Edits to a nanobody modelled against a YdhG-like protein

The target was a YdhG-like domain-containing protein from an unclassified member of the Microbacteriaceae, and the sequence used may represent a single domain.

Target sequence: MPKPTPESVDAYLAGLDAPHRELMSAILDFALTEFPGTTTTIAWKKPHVKLGSEYVLGLEALTHHLFFHPFSEKIITDFASRLTEYKTGKRSIQIPLGWEFDSELMRDILSARIAQVG

Starting nanobody (VHH), 123 residues: QVQLQESGGGLVQAGSSLRLACAATGSISSISSTGWYRQAPGKQRGMVAIINEYGYAYYADSVKGRFTISRDNAKNTVYLQMNSLKPEDTATYYCHATAADGGTGADNRVPYWGQGTQVTVSS

Structure prediction before any mutation:
Amino acid sequence: MPKPTPESVDAYLAGLDAPHRELMSAILDFALTEFPGTTTTIAWKKPHVKLGSEYVLGLEALTHHLFFHPFSEKIITDFASRLTEYKTGKRSIQIPLGWEFDSELMRDILSARIAQVG
Amino acid sequence: QVQLQESGGGLVQAGSSLRLACAATGSISSISSTGWYRQAPGKQRGMVAIINEYGYAYYADSVKGRFTISRDNAKNTVYLQMNSLKPEDTATYYCHATAADGGTGADNRVPYWGQGTQVTVSS
Repeated sequence: MPKPTPESVDAYLAGLDAPHRELMSAILDFALTEFPGTTTTIAWKKPHVKLGSEYVLGLEALTHHLFFHPFSEKIITDFASRLTEYKTGKRSIQIPLGWEFDSELMRDILSARIAQVG
Repeated sequence: QVQLQESGGGLVQAGSSLRLACAATGSISSISSTGWYRQAPGKQRGMVAIINEYGYAYYADSVKGRFTISRDNAKNTVYLQMNSLKPEDTATYYCHATAADGGTGADNRVPYWGQGTQVTVSS
């Protein structure tokens, strides 16, 4: 059976266990605070951050980590020296559940993405 | 909506401690995270410490080990205990919260800010 689309970001978060919910909500709230004008929504059945009509960040809870999508292969390439401790894909970063929140890395990645769409 | 009021700022000598408080009123059950940002003259506003509704707390690297965020749910107040203060901690400290604004859509989380309280650390 395909998963139902969550009604809202809060509904998605409510369905998570505590470690995933705590970390994902921290990332979403950080983005909203650091980048005025951003909003959250559900897209592709997962939480996203938008600036206007442009996607800035996608998040998904997986069994042992969060899947972090900055929507940019260039960002993954440009940040490679700062991502050496992370598992990455072409346009994704895995954020482990025990991650110590790195606010400077997060700010710099999101700022770079916002500069691309702005 | 949410209103935030800071208190506890002041002028202290380096090495001293201060405790900031931020009292929240209004739609307080909708707050998902709360905490502190600071801004020194000529600098961008930066995160200091945040605690979410589930108790997850995180800190800027420059304050880890010296500052502790906590909350008192009975008083709807978040505190920032600032120990071993340095002159570079001098800034206006802003209380912050992210809260639902009563909407039914995925875009209902909104950041709110207090008016700020000055902390000045002399050497």

The site centred on a helical stretch of the target from E22 to E34, flanked by S8 to L13, the strand from T39 to I42, and E100 to S103. Both chains are numbered sequentially, without an antibody numbering scheme. All structures and binding effects described here were computed, and none was measured. Every edit was made in the nanobody, and each mutant was compared with the parent sequence, meaning the best design up to that point.

1. The mutant carrying Y54H in CDR2 and A106Q in CDR3 scored far below the parent sequence. Y54 had rested against target R21 and E22, while A106 had made no steady contact. No reliable pose was predicted for the mutant, so the loss could not be traced to either edit.

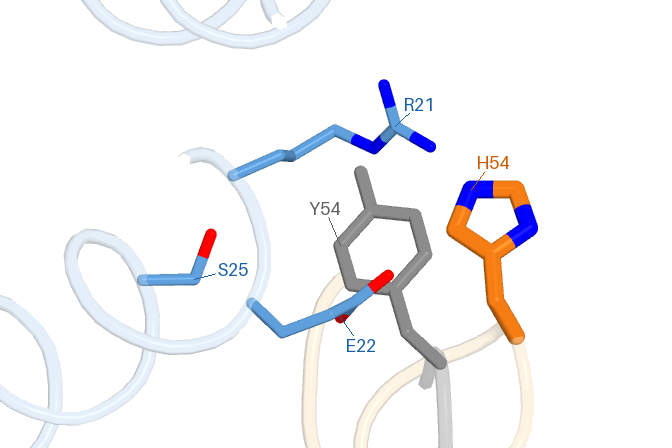
Y54H is shown beside target R21, E22 and S25, with the old side chain in gray, the new one in orange and target residues in blue. Dashes in these pictures mark polar contacts in a single prediction; some don't hold up in repeat predictions, and the text doesn't count them.

2. N108S and R109S, both in CDR3, gave a score far below the parent sequence. N108 had lacked a steady partner, but R109 had formed salt bridges with target D10 and D29 and lain against L32. Serine has neither that charge nor that reach, which may explain why the complex could no longer be modelled with confidence.

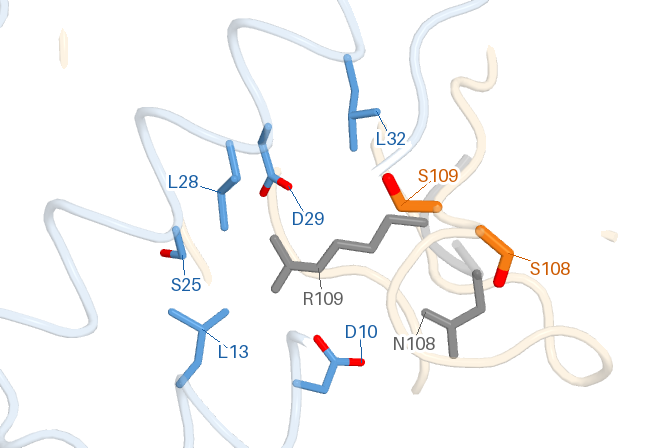
R109S and N108S, laid onto the earlier pose, are shown near target D10, D29 and L32.

3. With N52D and Y54V in CDR2, the mutant scored far below the parent sequence. N52 had hydrogen bonded to the backbone of target E22, and Y54 had covered R21 and E22. Aspartate brought negative charge to an acidic neighbourhood, a possible cause, although no dependable pose emerged to support it.

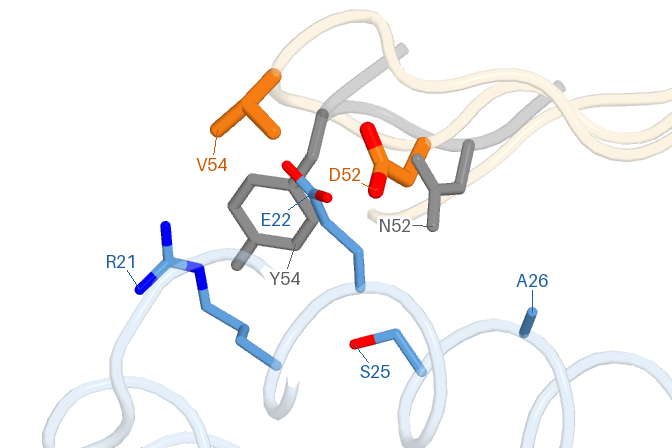
Y54V and N52D are shown with target R21, E22, S25 and A26.

4. Y56L in CDR2 and R109Q in CDR3 together scored far below the parent sequence. Y56 had contacted target E22 and A26 and hydrogen bonded to the W99 backbone. Leucine lacks its hydroxyl, and neutral glutamine cannot replace the arginine's salt bridges to target D10 and D29. Either loss could have mattered, and the mutant's placement was uncertain.

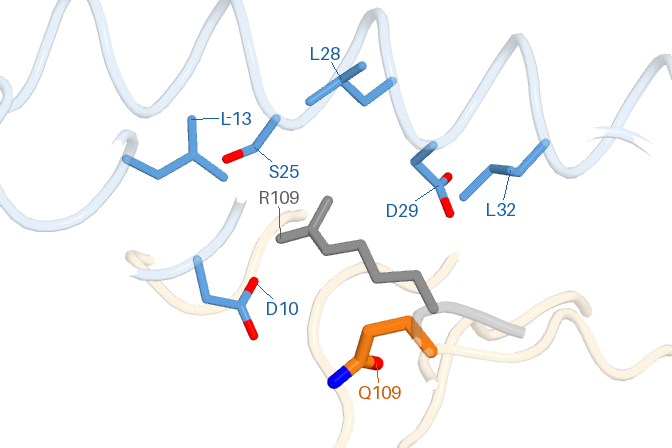
R109Q is shown with target D10, S25, D29 and L32.

5. The pairing of Y54G in CDR2 with A100R in CDR3 scored above the parent sequence. R100 formed a salt bridge with target D10, where alanine had made no steady contact. G54 only grazed target E22, while nanobody N52 gained a hydrogen bond to that glutamate. Better charge pairing and a less crowded CDR2 were both plausible contributors, and both edits were carried forward.

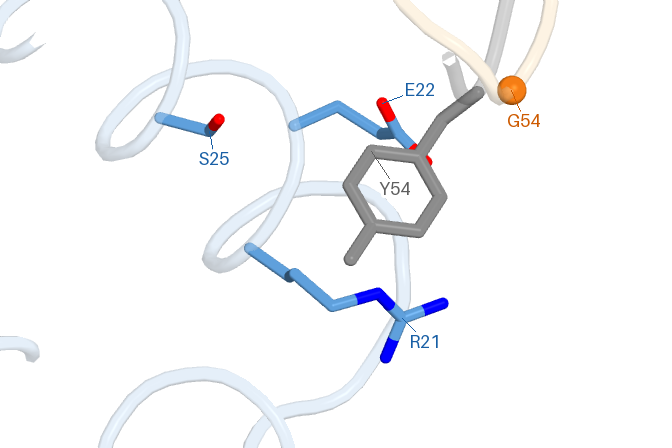
Y54G is shown with target R21, E22 and S25.

6. G54D and Y58N, both in CDR2, left the mutant far below the parent sequence. G54 had sat close to target E22, and the Y58 ring had lain against target L23, A26 and F101. No trustworthy pose was obtained, but repulsion between acids and the loss of nonpolar packing were both reasonable suspects.

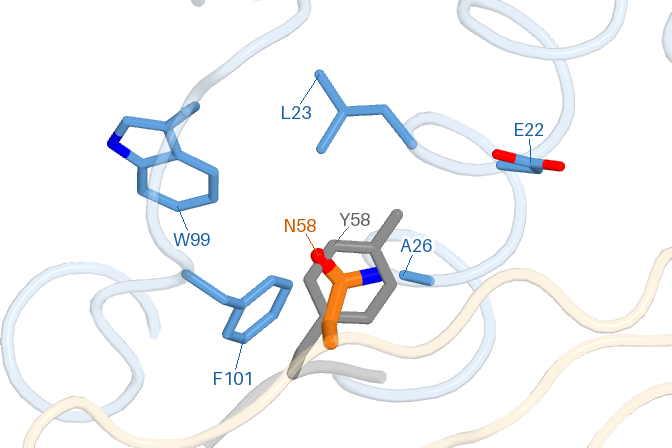
Y58N is shown with target L23, A26, W99 and F101.

7. The mutant with S32T in CDR1 and N52V in CDR2 scored above the parent sequence. T32 preserved the serine's hydrogen bond to target D29. V52 traded hydrogen bonds with target E22 for packing against E22 and A26, suggesting that this helix face suited a small nonpolar group. Nanobody D107 also gained a hydrogen bond to the target I42 backbone. Both edits were retained.

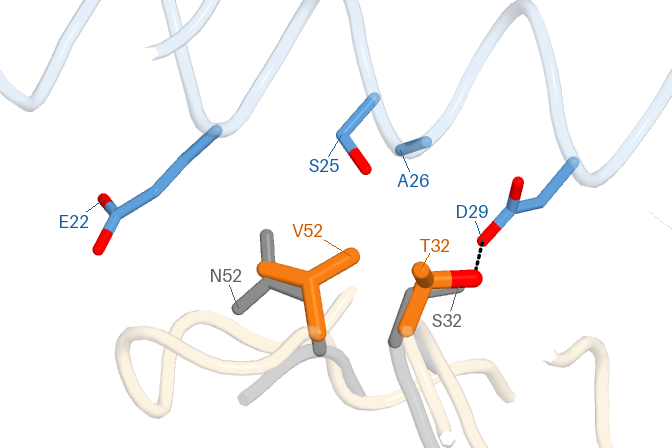
N52V and S32T are shown with target E22, A26 and D29.

8. Combining R100T and R109G in CDR3 produced a score far below the parent sequence. Both arginines had paired with target D10, and R109 had also engaged D29, S25 and L32. Removing both charges probably deprived the loop of its hold on this acidic patch, and the mutant could not be placed reliably.

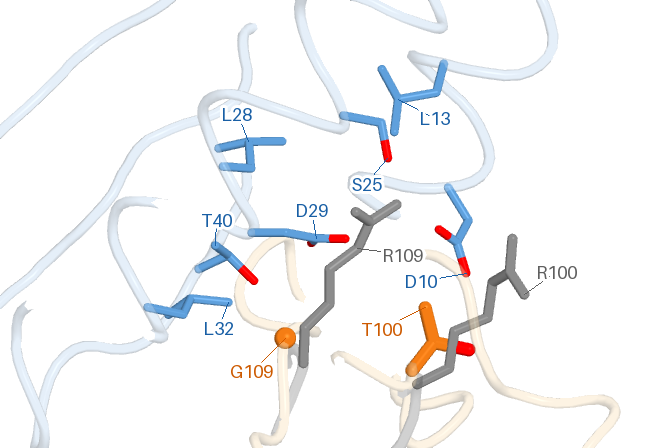
R109G and R100T, laid onto the earlier pose, are shown near target D10, S25, D29 and L32.

9. T34S in CDR1 with A106V in CDR3 scored above the parent sequence. Nanobody position 34 had no steady target contact before or after. V106 brushed target S8 and D10, where alanine had brushed only S8, and nanobody T98 regained a hydrogen bond to target T33. These small changes did not clearly account for the gain. Both edits entered the parent sequence.

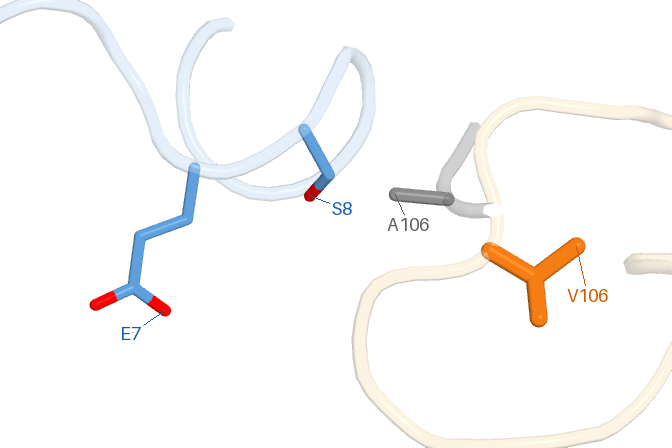
A106V is shown with target E7 and S8.

10. T32I in CDR1 and G54Y in CDR2 sent the score far below the parent sequence. Isoleucine could not keep the hydrogen bond to target D29, and the restored tyrosine pressed against target E22. The pose shifted, costing nanobody S33 and T98 their packing on D29. Nanobody D107 exchanged its backbone hydrogen bond to target T40 for a side-chain one and approached the like charge of D10. Either edit might have driven the shift.

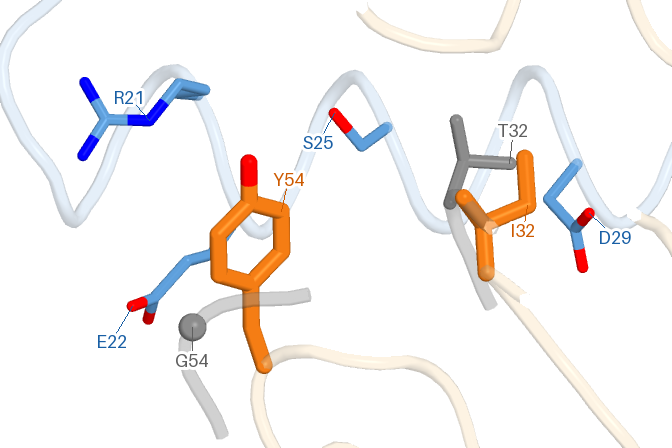
G54Y and T32I are shown with target R21, E22 and D29.

11. The CDR3 edits N108K and P111A scored below the parent sequence. N108 had come to rest against target T39, whereas lysine only skimmed T40. A111 kept the proline's faint contact with target L32 and T33. Lost packing or a more flexible loop could have been responsible.

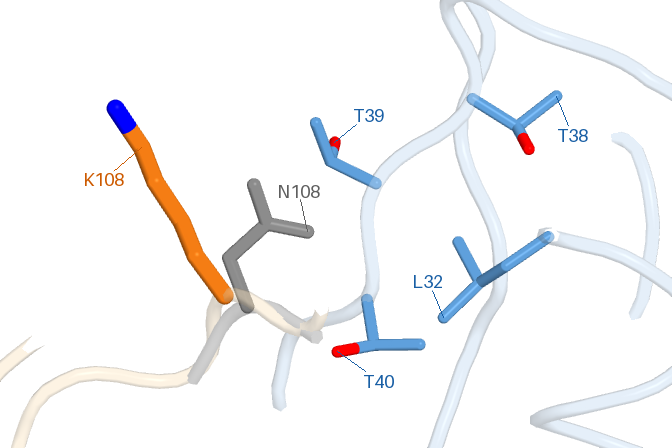
N108K is shown with target T38, T39 and T40.

12. A57T in CDR2 together with D107H in CDR3 scored far below the parent sequence. Position 57 remained without a steady contact. D107 had nestled against target S8 and T41, hydrogen bonded to the V9 backbone and bonded to T40 through its own backbone. Histidine retained only a light touch on T40. New contacts from nanobody G54 to target E22 and from Y56 to P19 apparently did not compensate.

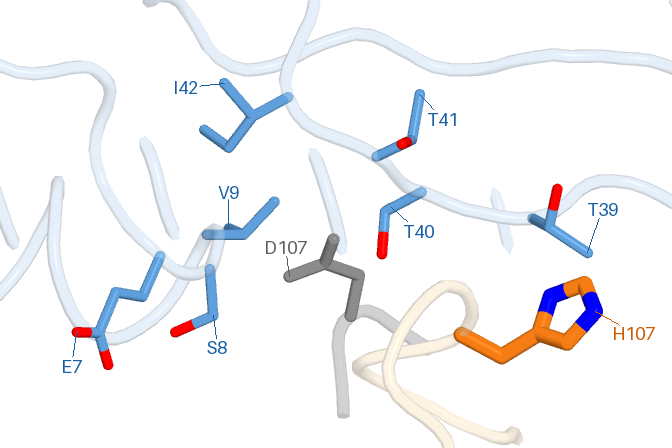
D107H is shown with target S8, V9, T40 and T41.

13. When D107H was paired with N108K, the mutant scored far below the parent sequence. H107 merely grazed target S8, K108 lost the asparagine's contact with target T39, and nanobody T98 lost its hydrogen bond to target T33. This part of CDR3 appeared to have disengaged from the target strand.

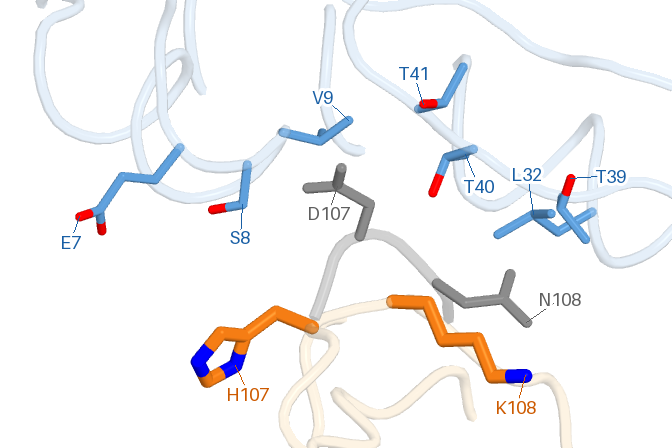
D107H and N108K are shown with target S8, V9, T39, T40 and T41.

14. S30N in CDR1 with D107H in CDR3 scored below the parent sequence. Position 30 had no steady partner in either form. Here histidine kept the contacts with target S8, T40 and T41 but lacked the hydrogen bond to the V9 backbone. That bond was missing from all three H107 mutants, suggesting that the aspartate mattered as an acceptor for a backbone amide.

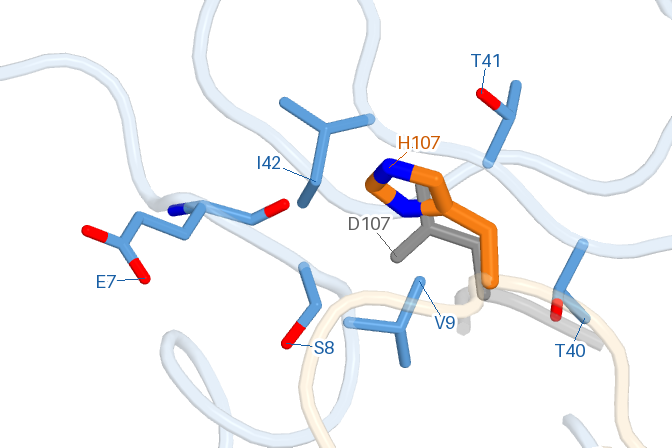
D107H is shown with target S8, V9, T40, T41 and I42.

15. H96R and V106F in CDR3 placed the mutant far below the parent sequence. R96 kept the histidine's packing and hydrogen bond with target T33, and F106, like valine, hardly touched target S8 and D10. However, nanobody T98 lost its bond to T33 and D107 lost its packing on target T41. The added bulk may have disturbed the loop.

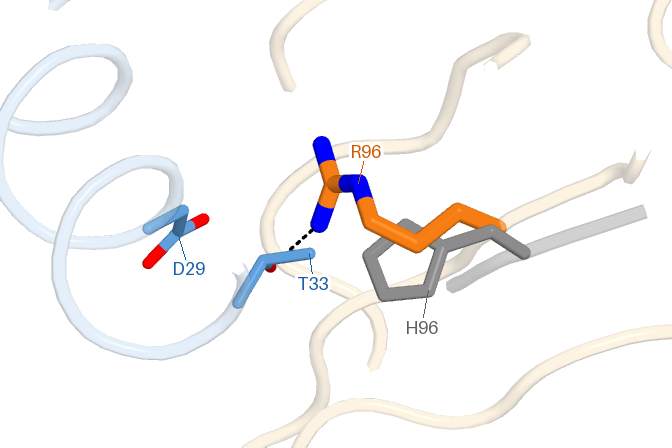
H96R is shown with target D29 and T33.

16. The CDR2 pair G55D and Y56F scored below the parent sequence. Position 55 stayed out of steady contact, and phenylalanine lay against target E22 as tyrosine had. Farther away, nanobody D107 lost contact with target T41. The contacts at the edited positions offered no clear explanation.

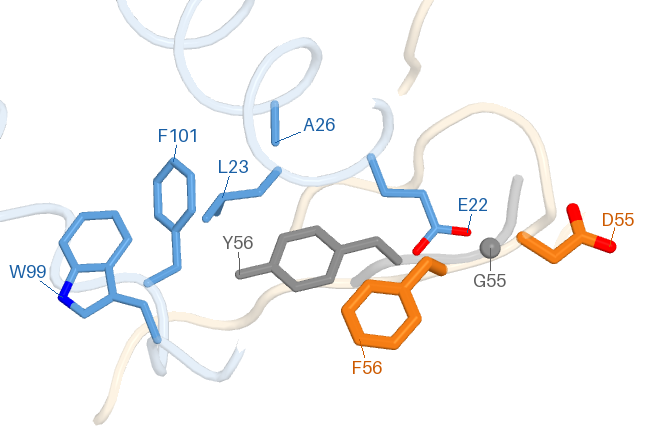
Y56F and G55D are shown with target E22, A26 and W99.

17. With T32V in CDR1 and Y58I in CDR2, the score fell below the parent sequence. I58 still covered target A26 and F101, but valine, lacking threonine's hydroxyl, lost the hydrogen bond to target D29. Bonds from nanobody T98, D107 and R109 to target T33, T40 and S25, respectively, also disappeared. These losses seemed to outweigh new contacts from nanobody Y37 to target T33 and from V52 to S25.

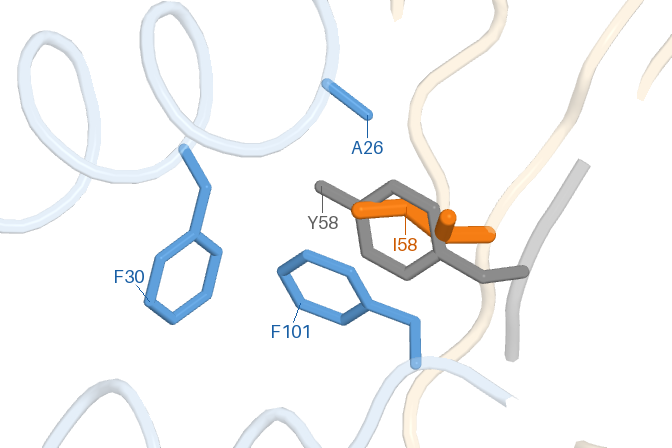
Y58I is shown with target A26, F30 and F101.

18. The CDR3 edits R100K and V106S scored below the parent sequence. Lysine preserved the packing and salt bridge with target D10, while serine lost the valine's light contacts with target S8 and D10. Arginine's broader charged group or valine's nonpolar surface may have been preferable, but the two effects were not separated.

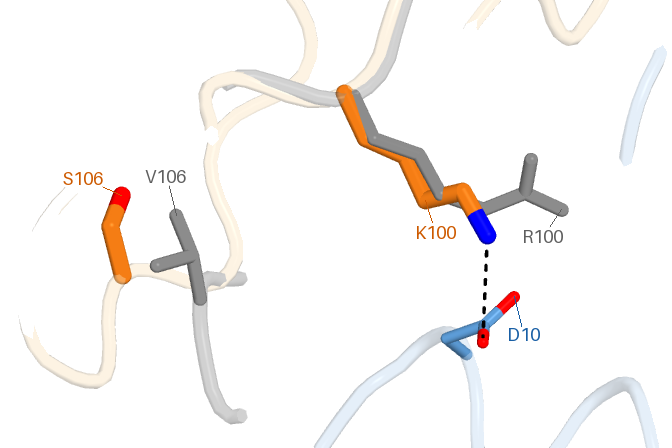
R100K and V106S are shown with target D10.

The best design overall was mutant 9, which carried S32T, T34S, N52V, Y54G, A100R and A106V. It scored far above the starting nanobody, and its interface was predicted with confidence.

Final sequence: QVQLQESGGGLVQAGSSLRLACAATGSISSITSSGWYRQAPGKQRGMVAIIVEGGYAYYADSVKGRFTISRDNAKNTVYLQMNSLKPEDTATYYCHATARDGGTGVDNRVPYWGQGTQVTVSS

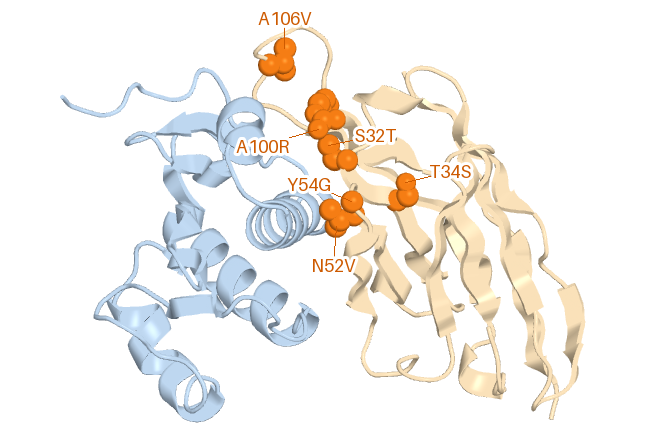
The final complex is shown with the target in pale blue, the nanobody in pale orange and side chains that differ from the start as orange spheres.

Because edits came in pairs, the preferences at single positions remained inferences. The predictions favored a binder that met the target's acids with arginines, R109 spanning target D10 and D29 and R100 pairing with D10. They also favored small hydroxyl side chains at nanobody positions 32 and 33 facing D29, and D107 and N108 fitted against the target's V9 backbone and T39 to T41 strand. In CDR2, they favored valine at 52 and tyrosine at 58 over target A26, glycine at 54 and tyrosine at 56 beside target E22. Nanobody Y37, H96, T98 and W113 surrounded target T33, while framework K64 paired with target E100.

The predictions disfavored removing the charge at nanobody position 109, replacing D107 with histidine, or losing the hydroxyl at 32. Every mutant that added an acid to CDR2 or rebuilt a side chain at 54 also scored below its parent sequence. Overall, the modelled site favored positive charge and hydrogen-bond donors at its exposed aspartates, with nonpolar packing over target A26 and F101.